# Side-chain changes in a minibinder against an HPt domain

A histidine, the hallmark of phosphotransfer domains, lies in the largely helical binding site of this target, an HPt domain-containing protein from Alteromonadaceae. All structures and binding outcomes here are computed predictions, not measurements.

Target sequence: MVLDKQEALDRLGGNIDLLKMLVTKFVGDYQAIPQDINQFLAAGNTEEALRYVHSIKGAAANLGMHDLMQSAKVCEDNIRANNSLTDSEISELDNAYQAVVSASQQL

Starting 87-residue minibinder: SEEEREELEELAKKLYEAFKRYKESGEGEEFLREMLYYLRKIYKYVRDPDLAEVLEIALKEKTAKAIAQAAAVVFVFYGSFEYERRR

Co-folded model of the target and the binder:
């Protein structure tokens, strides 16, 4: 599920205006996923890359963004295993994020 | 600072644990007071005025709905989501 609106609304007591505000701020925070991850990895900052994808996973879980949450979990696991991500893994995460951006416009 | 980040992360974890007990208990009112305690401490670290307002409403109104909304703000923007036994 790209964005389960009803699940997210249920957590917010049906407050659609709050959901819109939270999603808007989340979308703004993560608008440059490939650039941010590549900067962390190029600097050898694996810990910050891990924190970055972990934060995406946690936020996505709480906002009903299950596909994005799963893509972030894959990235998290791969950073832990390999201390890096491939371009394909980064692209898949960004694609899941872009799907959320598109879905958020229907809120 | 790193100390503030660590304290905020620990407070968010405690809030999440109180929220879980709240939901597991059938939304027992004693857990709302615990959540308010952690929200008051978290509030001093919230710099975004829109997010801070959500917490302010919970702290003033003390309703289950307002507290759940403030908790969601914390879990999205200030918390580590707990997925493993060590957190």
């Amino acid at each position: 599920m790209v964005l389960d609106k009803q699940e997210a609304l249920d957590r917010l007591g049906g407050n659609i205006d709050l959901l819109k505000m939270l999603v808007t701020k989340f979308v703004g925070d993560y608008q440059a996923i490939p650039q941010d991850i590549n900067q962390f990895l190029a600097a050898g900052n694996t810990e910050e890359a891990l924190r970055y994808v972990h934060s995406i996973k946690g936020a996505a879980a709480n906002l009903g963004m299950h596909d994005l949450m799963q893509s972030a979990k894959v990235c998290e696991d791969n950073i832990r295993a390999n201390n890096s991500l491939t371009d394909s893994e980064i692209s898949e995460l960004d694609n899941a994020y872009q799907a959320v951006v598109s879905a958020s416009q229907q809120l | 600072s790193e100390e503030e980040r660590e304290e905020l992360e620990e407070l968010a974890k405690k809030l999440y644990e109180a929220f879980k007990r709240y939901k597991e208990s059938g939304e027992g009112e004693e857990f709302l007071r615990e959540m308010l305690y952690y929200l008051r401490k978290i509030y001093k670290y919230v710099r975004d005025p829109d997010l801070a307002e959500v917490l302010e409403i919970a702290l003033k109104e003390k309703t289950a709905k307002a507290i759940a909304q403030a908790a969601a703000v914390v879990f999205v923007f200030y918390g580590s989501f707990e997925y493993e036994r060590r957190r």

Every change is in the binder. Each mutant is made from the best design so far and compared with it, and its changes are carried forward only where stated.

1. Binder L51 rests on target M21 and K25, V76 meets target A59 and L63, S80 grazes target H54, and E6 has no steady partner. What does E6K/L51S/V76A/S80G do? It ranks far lower, and no reliable complex emerges. Shrinking two hydrophobic contact residues is a plausible cause, though neither is isolated.

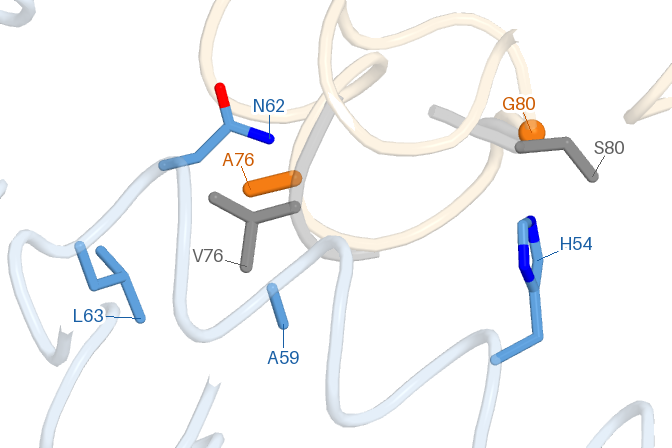
V76A and S80G near target H54, A59, N62 and L63, with old side chains gray, new ones orange and target residues blue. Dashes in these pictures mark polar contacts in a single prediction; the text goes by what most predictions agree on, which may be fewer bonds.

2. What if L51Y/V76M enlarges the binder residues facing target M21 and K25, and A59 and L63? The predicted effect is strongly negative. Both new side chains reach target L22, but the binder shifts and its F77 leaves target K25. The added bulk may not fit.

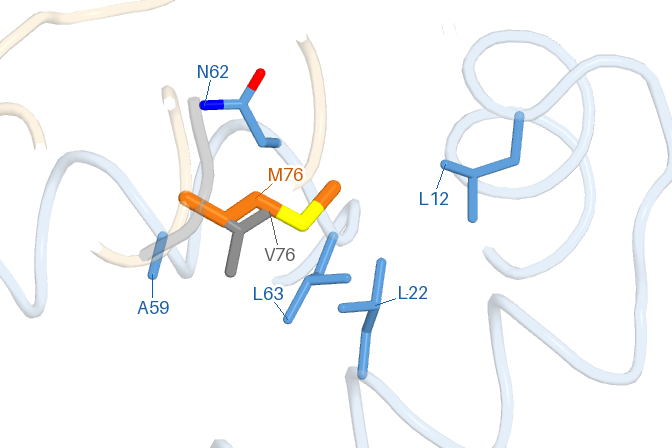
V76M among target L22, A59, N62 and L63.

3. Binder A72, in helix 4, only brushes target L12. How does A72Y fare? It is predicted to be advantageous and is kept. The tyrosine lies against target R11, L12, L22, N62 and L63 and hydrogen-bonds to the N62 backbone. As the binder resettles, the ring probably fills space that alanine leaves empty.

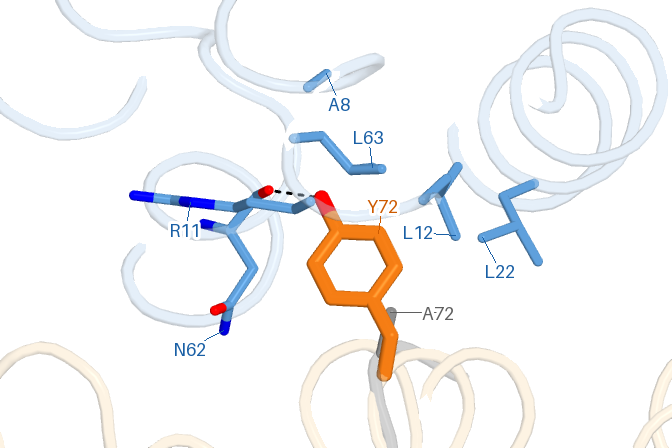
A72Y with target R11, L12, L22, N62 and L63.

4. Binder loop residue D48 forms a salt bridge with target K25, while F75 skims target N62. What follows from D48E/F75Y? The mutant ranks far lower and cannot be placed with confidence. Both changes look conservative, and the contacts do not explain the result.

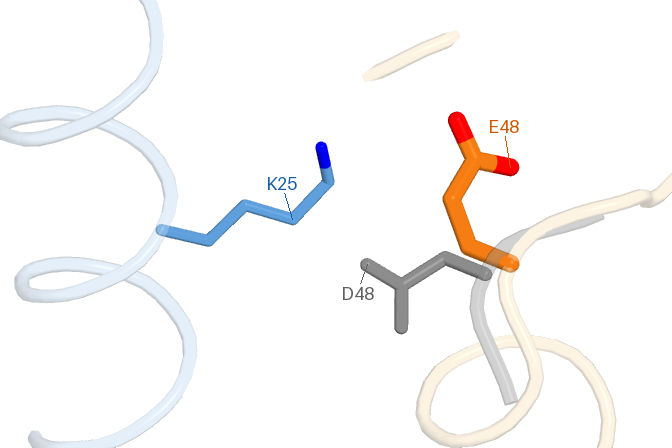
D48E beside target K25.

5. Binder L51, in helix 3, lies against target M21 and K25. How does an acid, L51E, do next to that lysine? It is predicted to be very damaging. The glutamate pairs with K25 but gives up M21, and binder D50 loses its own bridge to K25. Hydrophobic contact is apparently sacrificed just to trade one salt bridge for another.

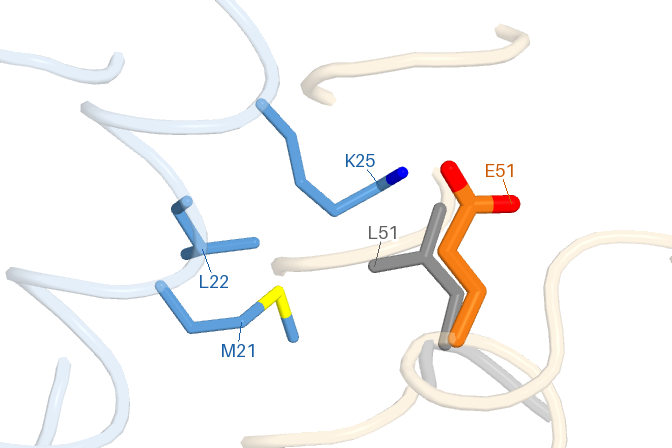
L51E with target M21, L22 and K25.

6. Binder Q69 and Y72 hydrogen-bond to the target backbone at L12 and N62 respectively, while E82 and R87 lack steady partners. What comes of Q69Y/Y72W/E82W/R87Q? The predicted effect is large and negative. The new rings find contacts, including target R11 and L18, but both hydrogen bonds vanish, as do salt bridges from binder helix 1. The bulkier groups may push the binder out of register.

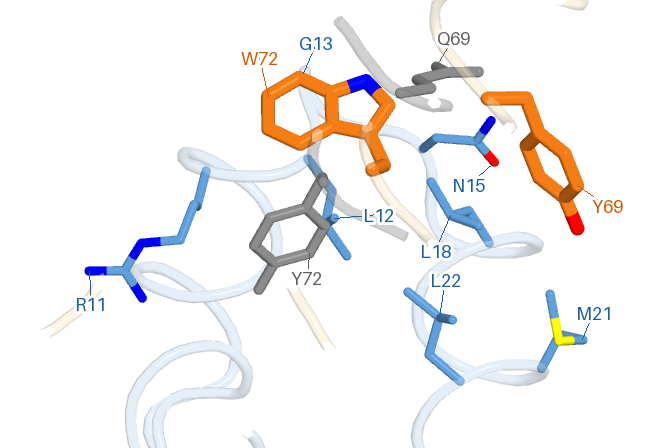
Y72W and Q69Y near target R11, L12, L18 and M21.

7. What happens when D48F puts a ring where the binder's aspartate pairs with target K25? The design ranks lower. Phenylalanine still touches the lysine but cannot balance its charge, and binder D50 loses its bridge too. This suggests that K25 needs acidic partners as well as nonpolar contact.

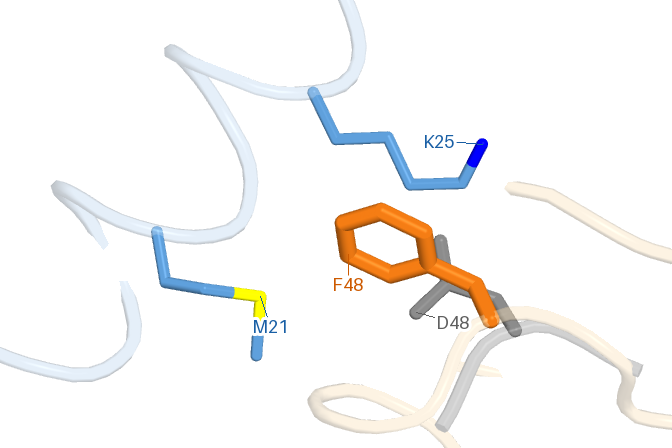
D48F near target M21 and K25.

8. Binder Y37, in helix 2, makes no lasting target contact. Does Y37F matter? It is predicted to be tolerated, with about the same rank, and is not kept. Phenylalanine also stays off the target, so the hydroxyl seems dispensable.

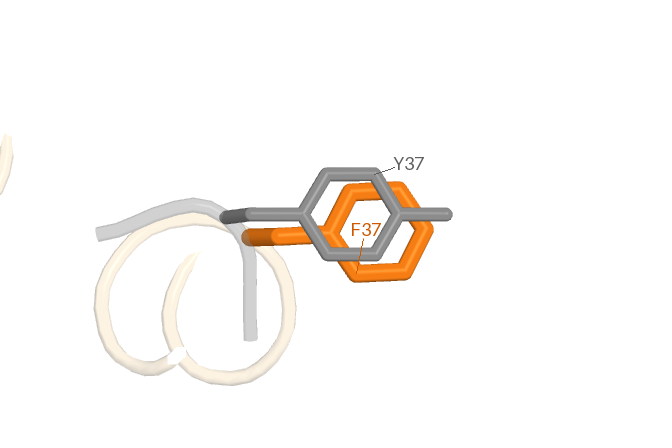
Y37F, with no target residue near enough to draw.

9. Binder V54, in helix 3, lightly touches target L18 and M21. What does V54K bring? The predicted effect is sharply negative. Lysine leans on M21, but the binder moves, and its E9 loses a salt bridge with target R51. A long, charged side chain probably suits this hydrophobic patch poorly.

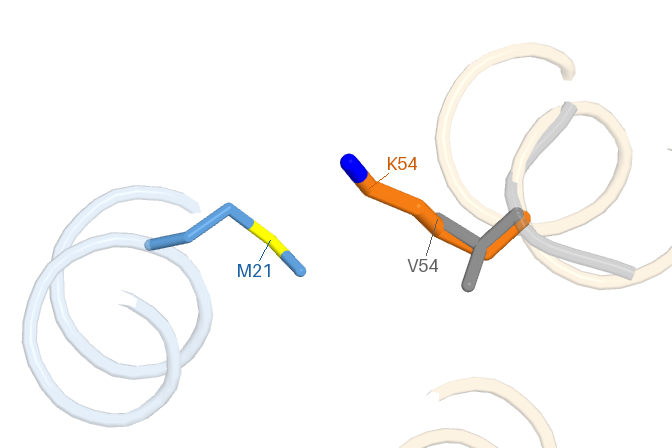
V54K by target M21, with the old binder overlaid on the new pose.

10. How does V54M/R87E fare, with a nonpolar replacement beside target L18 and M21 and a charge reversal at the binder's uncontacted tail? It ranks far lower. Methionine reaches target M21 and L22, while binder D50 and L51 lose M21. Size may therefore matter at position 54, although R87E could contribute.

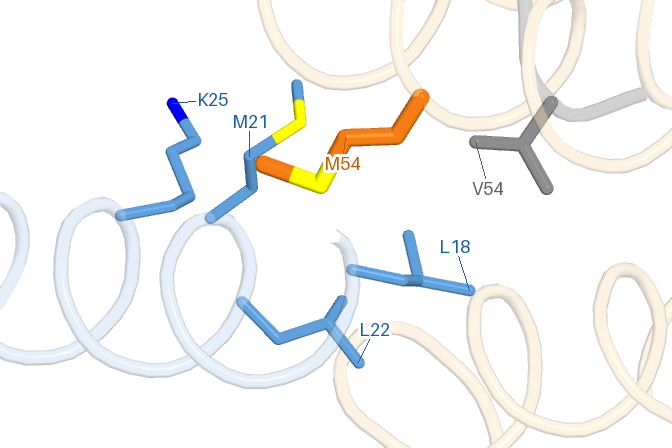
V54M among target L18, M21, L22 and K25.

11. Binder E9 and D48 pair with target R51 and K25 respectively, Q69 bonds to the target L12 backbone, and Y83 now has no steady contact. What is the effect of E9R/D48Y/Q69A/Y83R? It is predicted to be severely damaging, leaving the binding arrangement uncertain. Removing three polar anchors and putting a positive charge near R51 likely add up.

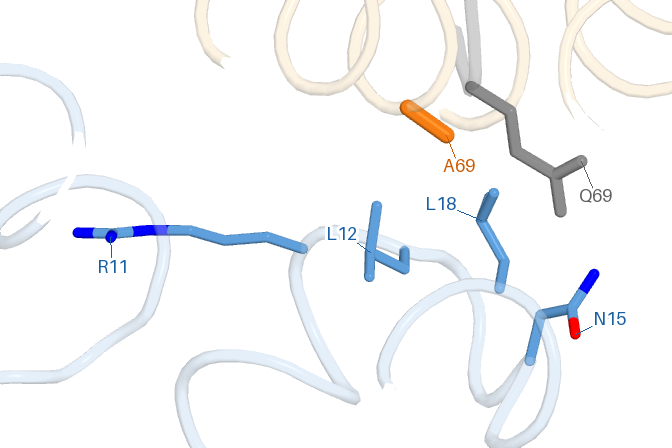
Q69A near target R11, L12, N15 and L18.

12. Binder loop residue S80 now rests on target H54, while R86 has no regular partner. Where does S80G/R86L rank? It is about level and is not adopted. Glycine hardly reaches the histidine and leucine finds no partner, suggesting that the serine's contact contributes little.

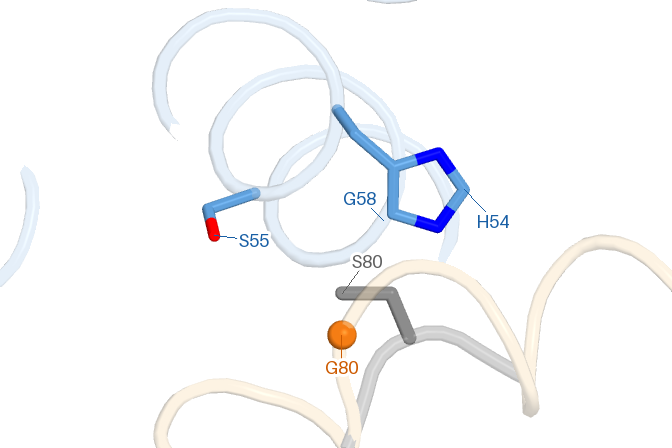
S80G with target H54, S55 and G58.

13. Binder V76, in helix 4, sits against target A59, N62 and L63. What does V76W do? Its predicted effect is strongly negative, and no dependable pose is found. Where helices approach this closely, an indole ring probably has no room.

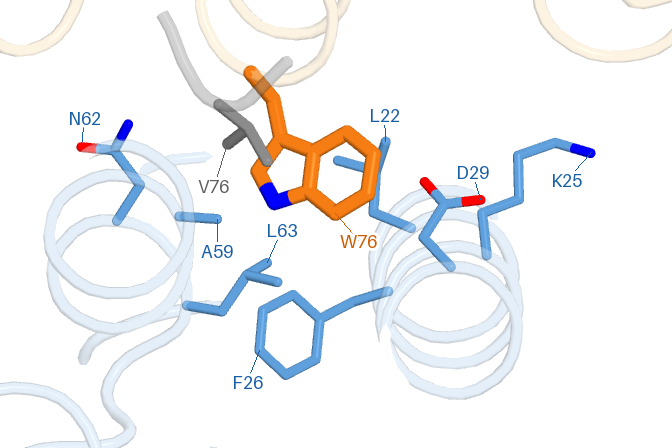
V76W near target L22, F26, A59, N62 and L63.

14. Binder E9 pairs with target R51 and S80 touches target H54, while A68 and R87 make no steady contact. How does E9D/A68I/S80N/R87Q compare? It ranks higher and becomes the best design so far. Aspartate keeps the salt bridge, isoleucine grazes target R11, and asparagine meets R51 and hydrogen-bonds to target S55. That new bond may help, but no single change can be credited.

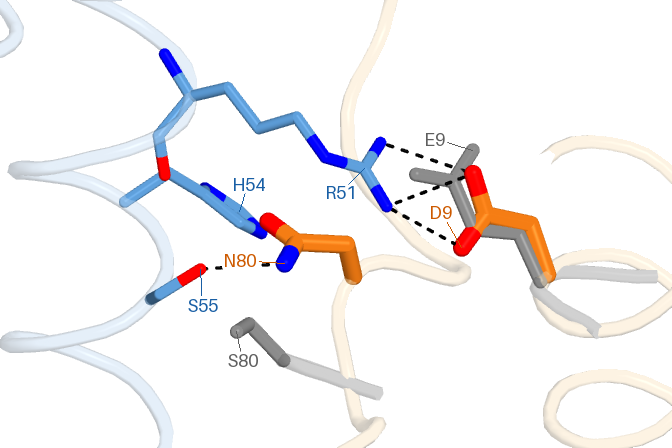
S80N and E9D with target R51, H54 and S55, the old binder overlaid on the new pose.

15. Binder R5 and D50 bridge to target E48 and K25 respectively, V54 skims target L18 and M21, and E82 brushes target H54. What results from R5I/D50E/V54F/E82L? The predicted effect is negative. Phenylalanine settles against target L18, M21 and L22, but helix 1 loses its salt bridges, and the new glutamate, still paired with K25, nears target D29. These electrostatic costs may outweigh the added packing.

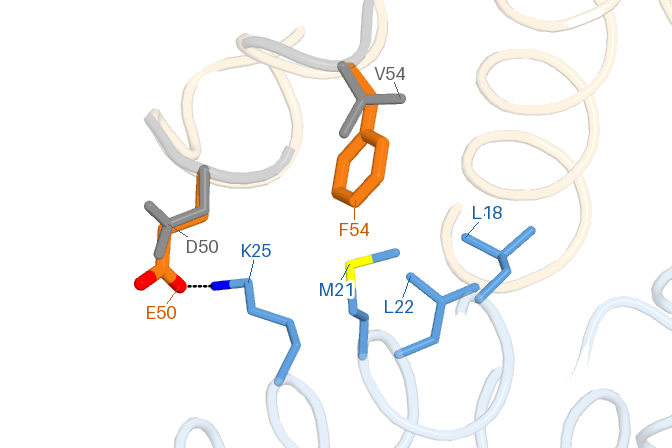
D50E and V54F with target L18, M21, L22 and K25, the old binder overlaid on the new pose.

16. Binder R5 pairs with target E48, L51 covers target M21 and K25, I68 grazes target R11, and F77 meets target L22, K25 and F26. What about R5W/L51T/I68A/F77Y? It ranks far lower. Tyrosine adds hydrogen bonds to the backbone of L22 and F26, but threonine scarcely reaches K25, and binder positions 5, 9 and 50 lose their salt bridges. The losses probably dominate.

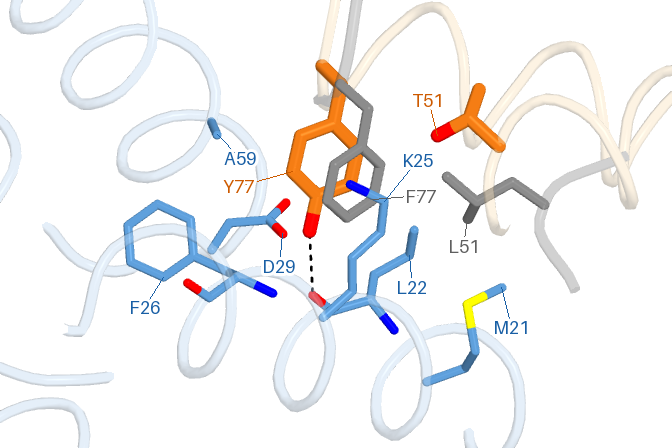
F77Y and L51T among target M21, L22, K25 and F26.

17. Binder Y72 contacts target R11, L12 and N62, and F77 contacts target L22, K25 and F26. How does Y72S/F77L do? It is predicted to be highly damaging. Serine only skims R11 and L12, leucine retains just K25, and binder D48 loses its salt bridge. The smaller side chains seem unable to cover the same surface.

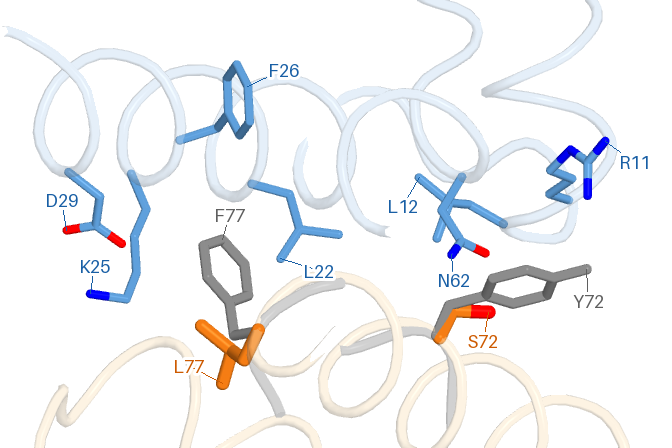
F77L and Y72S with target R11, L12, L22, K25, F26 and N62.

18. Binder V76 now touches target A59 and L63, while L55, in helix 3, has no steady partner. What does L55I/V76I yield? The pair is predicted to be advantageous and is carried forward. Binder I76 adds target N62 to the valine's contacts, and I55 stays off the target. One extra carbon plausibly tightens the fit at position 76, though L55I may act within the binder.

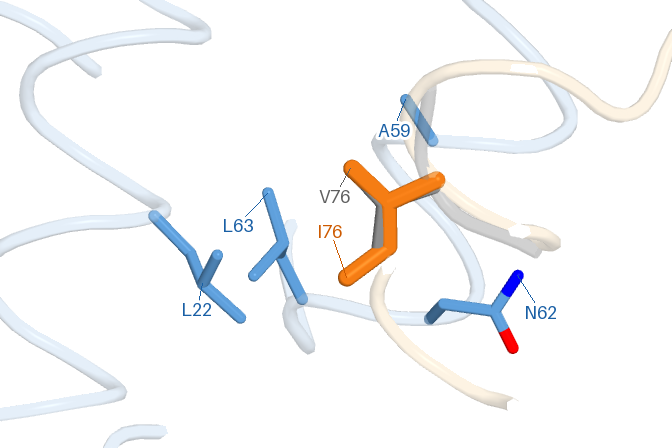
V76I with target L22, A59, N62 and L63.

19. Binder loop residue R85 has no lasting target contact. What does reversing its charge with R85E do? The predicted effect is roughly neutral, and the change is not kept. Glutamate also finds no partner, which probably explains the result.

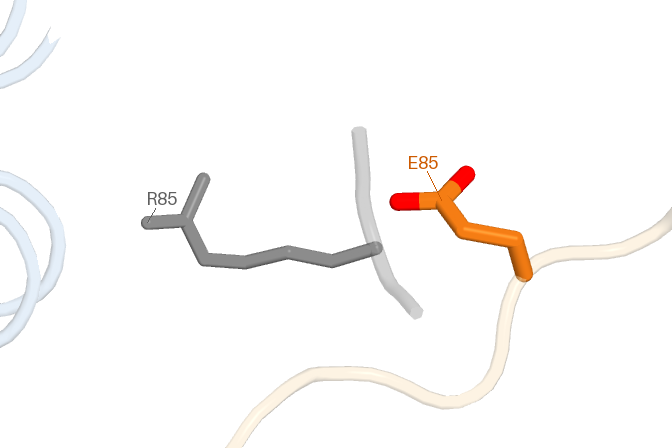
R85E, with the old binder overlaid on the new pose and no target residue near enough to draw.

The best design overall carries E9D/L55I/A68I/A72Y/V76I/S80N/R87Q. It ranks far higher than the start, and its interface is predicted with confidence.

Final sequence: SEEEREELDELAKKLYEAFKRYKESGEGEEFLREMLYYLRKIYKYVRDPDLAEVIEIALKEKTAKAIIQAAYVVFIFYGNFEYERRQ

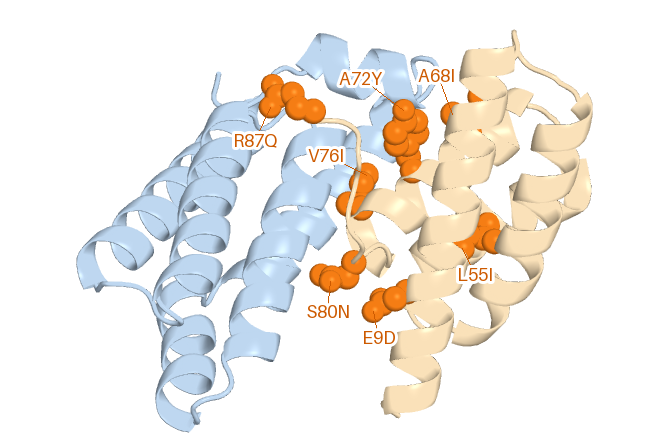
The final complex, with the target pale blue, the binder pale orange and side chains that differ from the start as orange spheres.

The predictions favor a closely fitted hydrophobic center on binder helix 4: tyrosine at 72 against target R11, L12 and N62, a compact branched residue such as isoleucine at 76 against target A59, N62 and L63, and phenylalanine at 77 against target L22, K25 and F26. Of these, only the tyrosine's gain is isolated. Alongside, they favor leucine at 51 on target M21, with aspartates at 48 and 50 pairing with target K25.

Around that center, the favored design uses polar partners. Binder R5 and D9 bridge to target E48 and R51, binder Q69 and N80 hydrogen-bond to the target's L12 backbone and S55, and binder E82 pairs with target R80.

The predictions argue against tryptophan at binder position 76, an acid at 51, loss of the charge at 48 and probably any bulkier residue at 54. A new contact seldom pays when it displaces existing ones.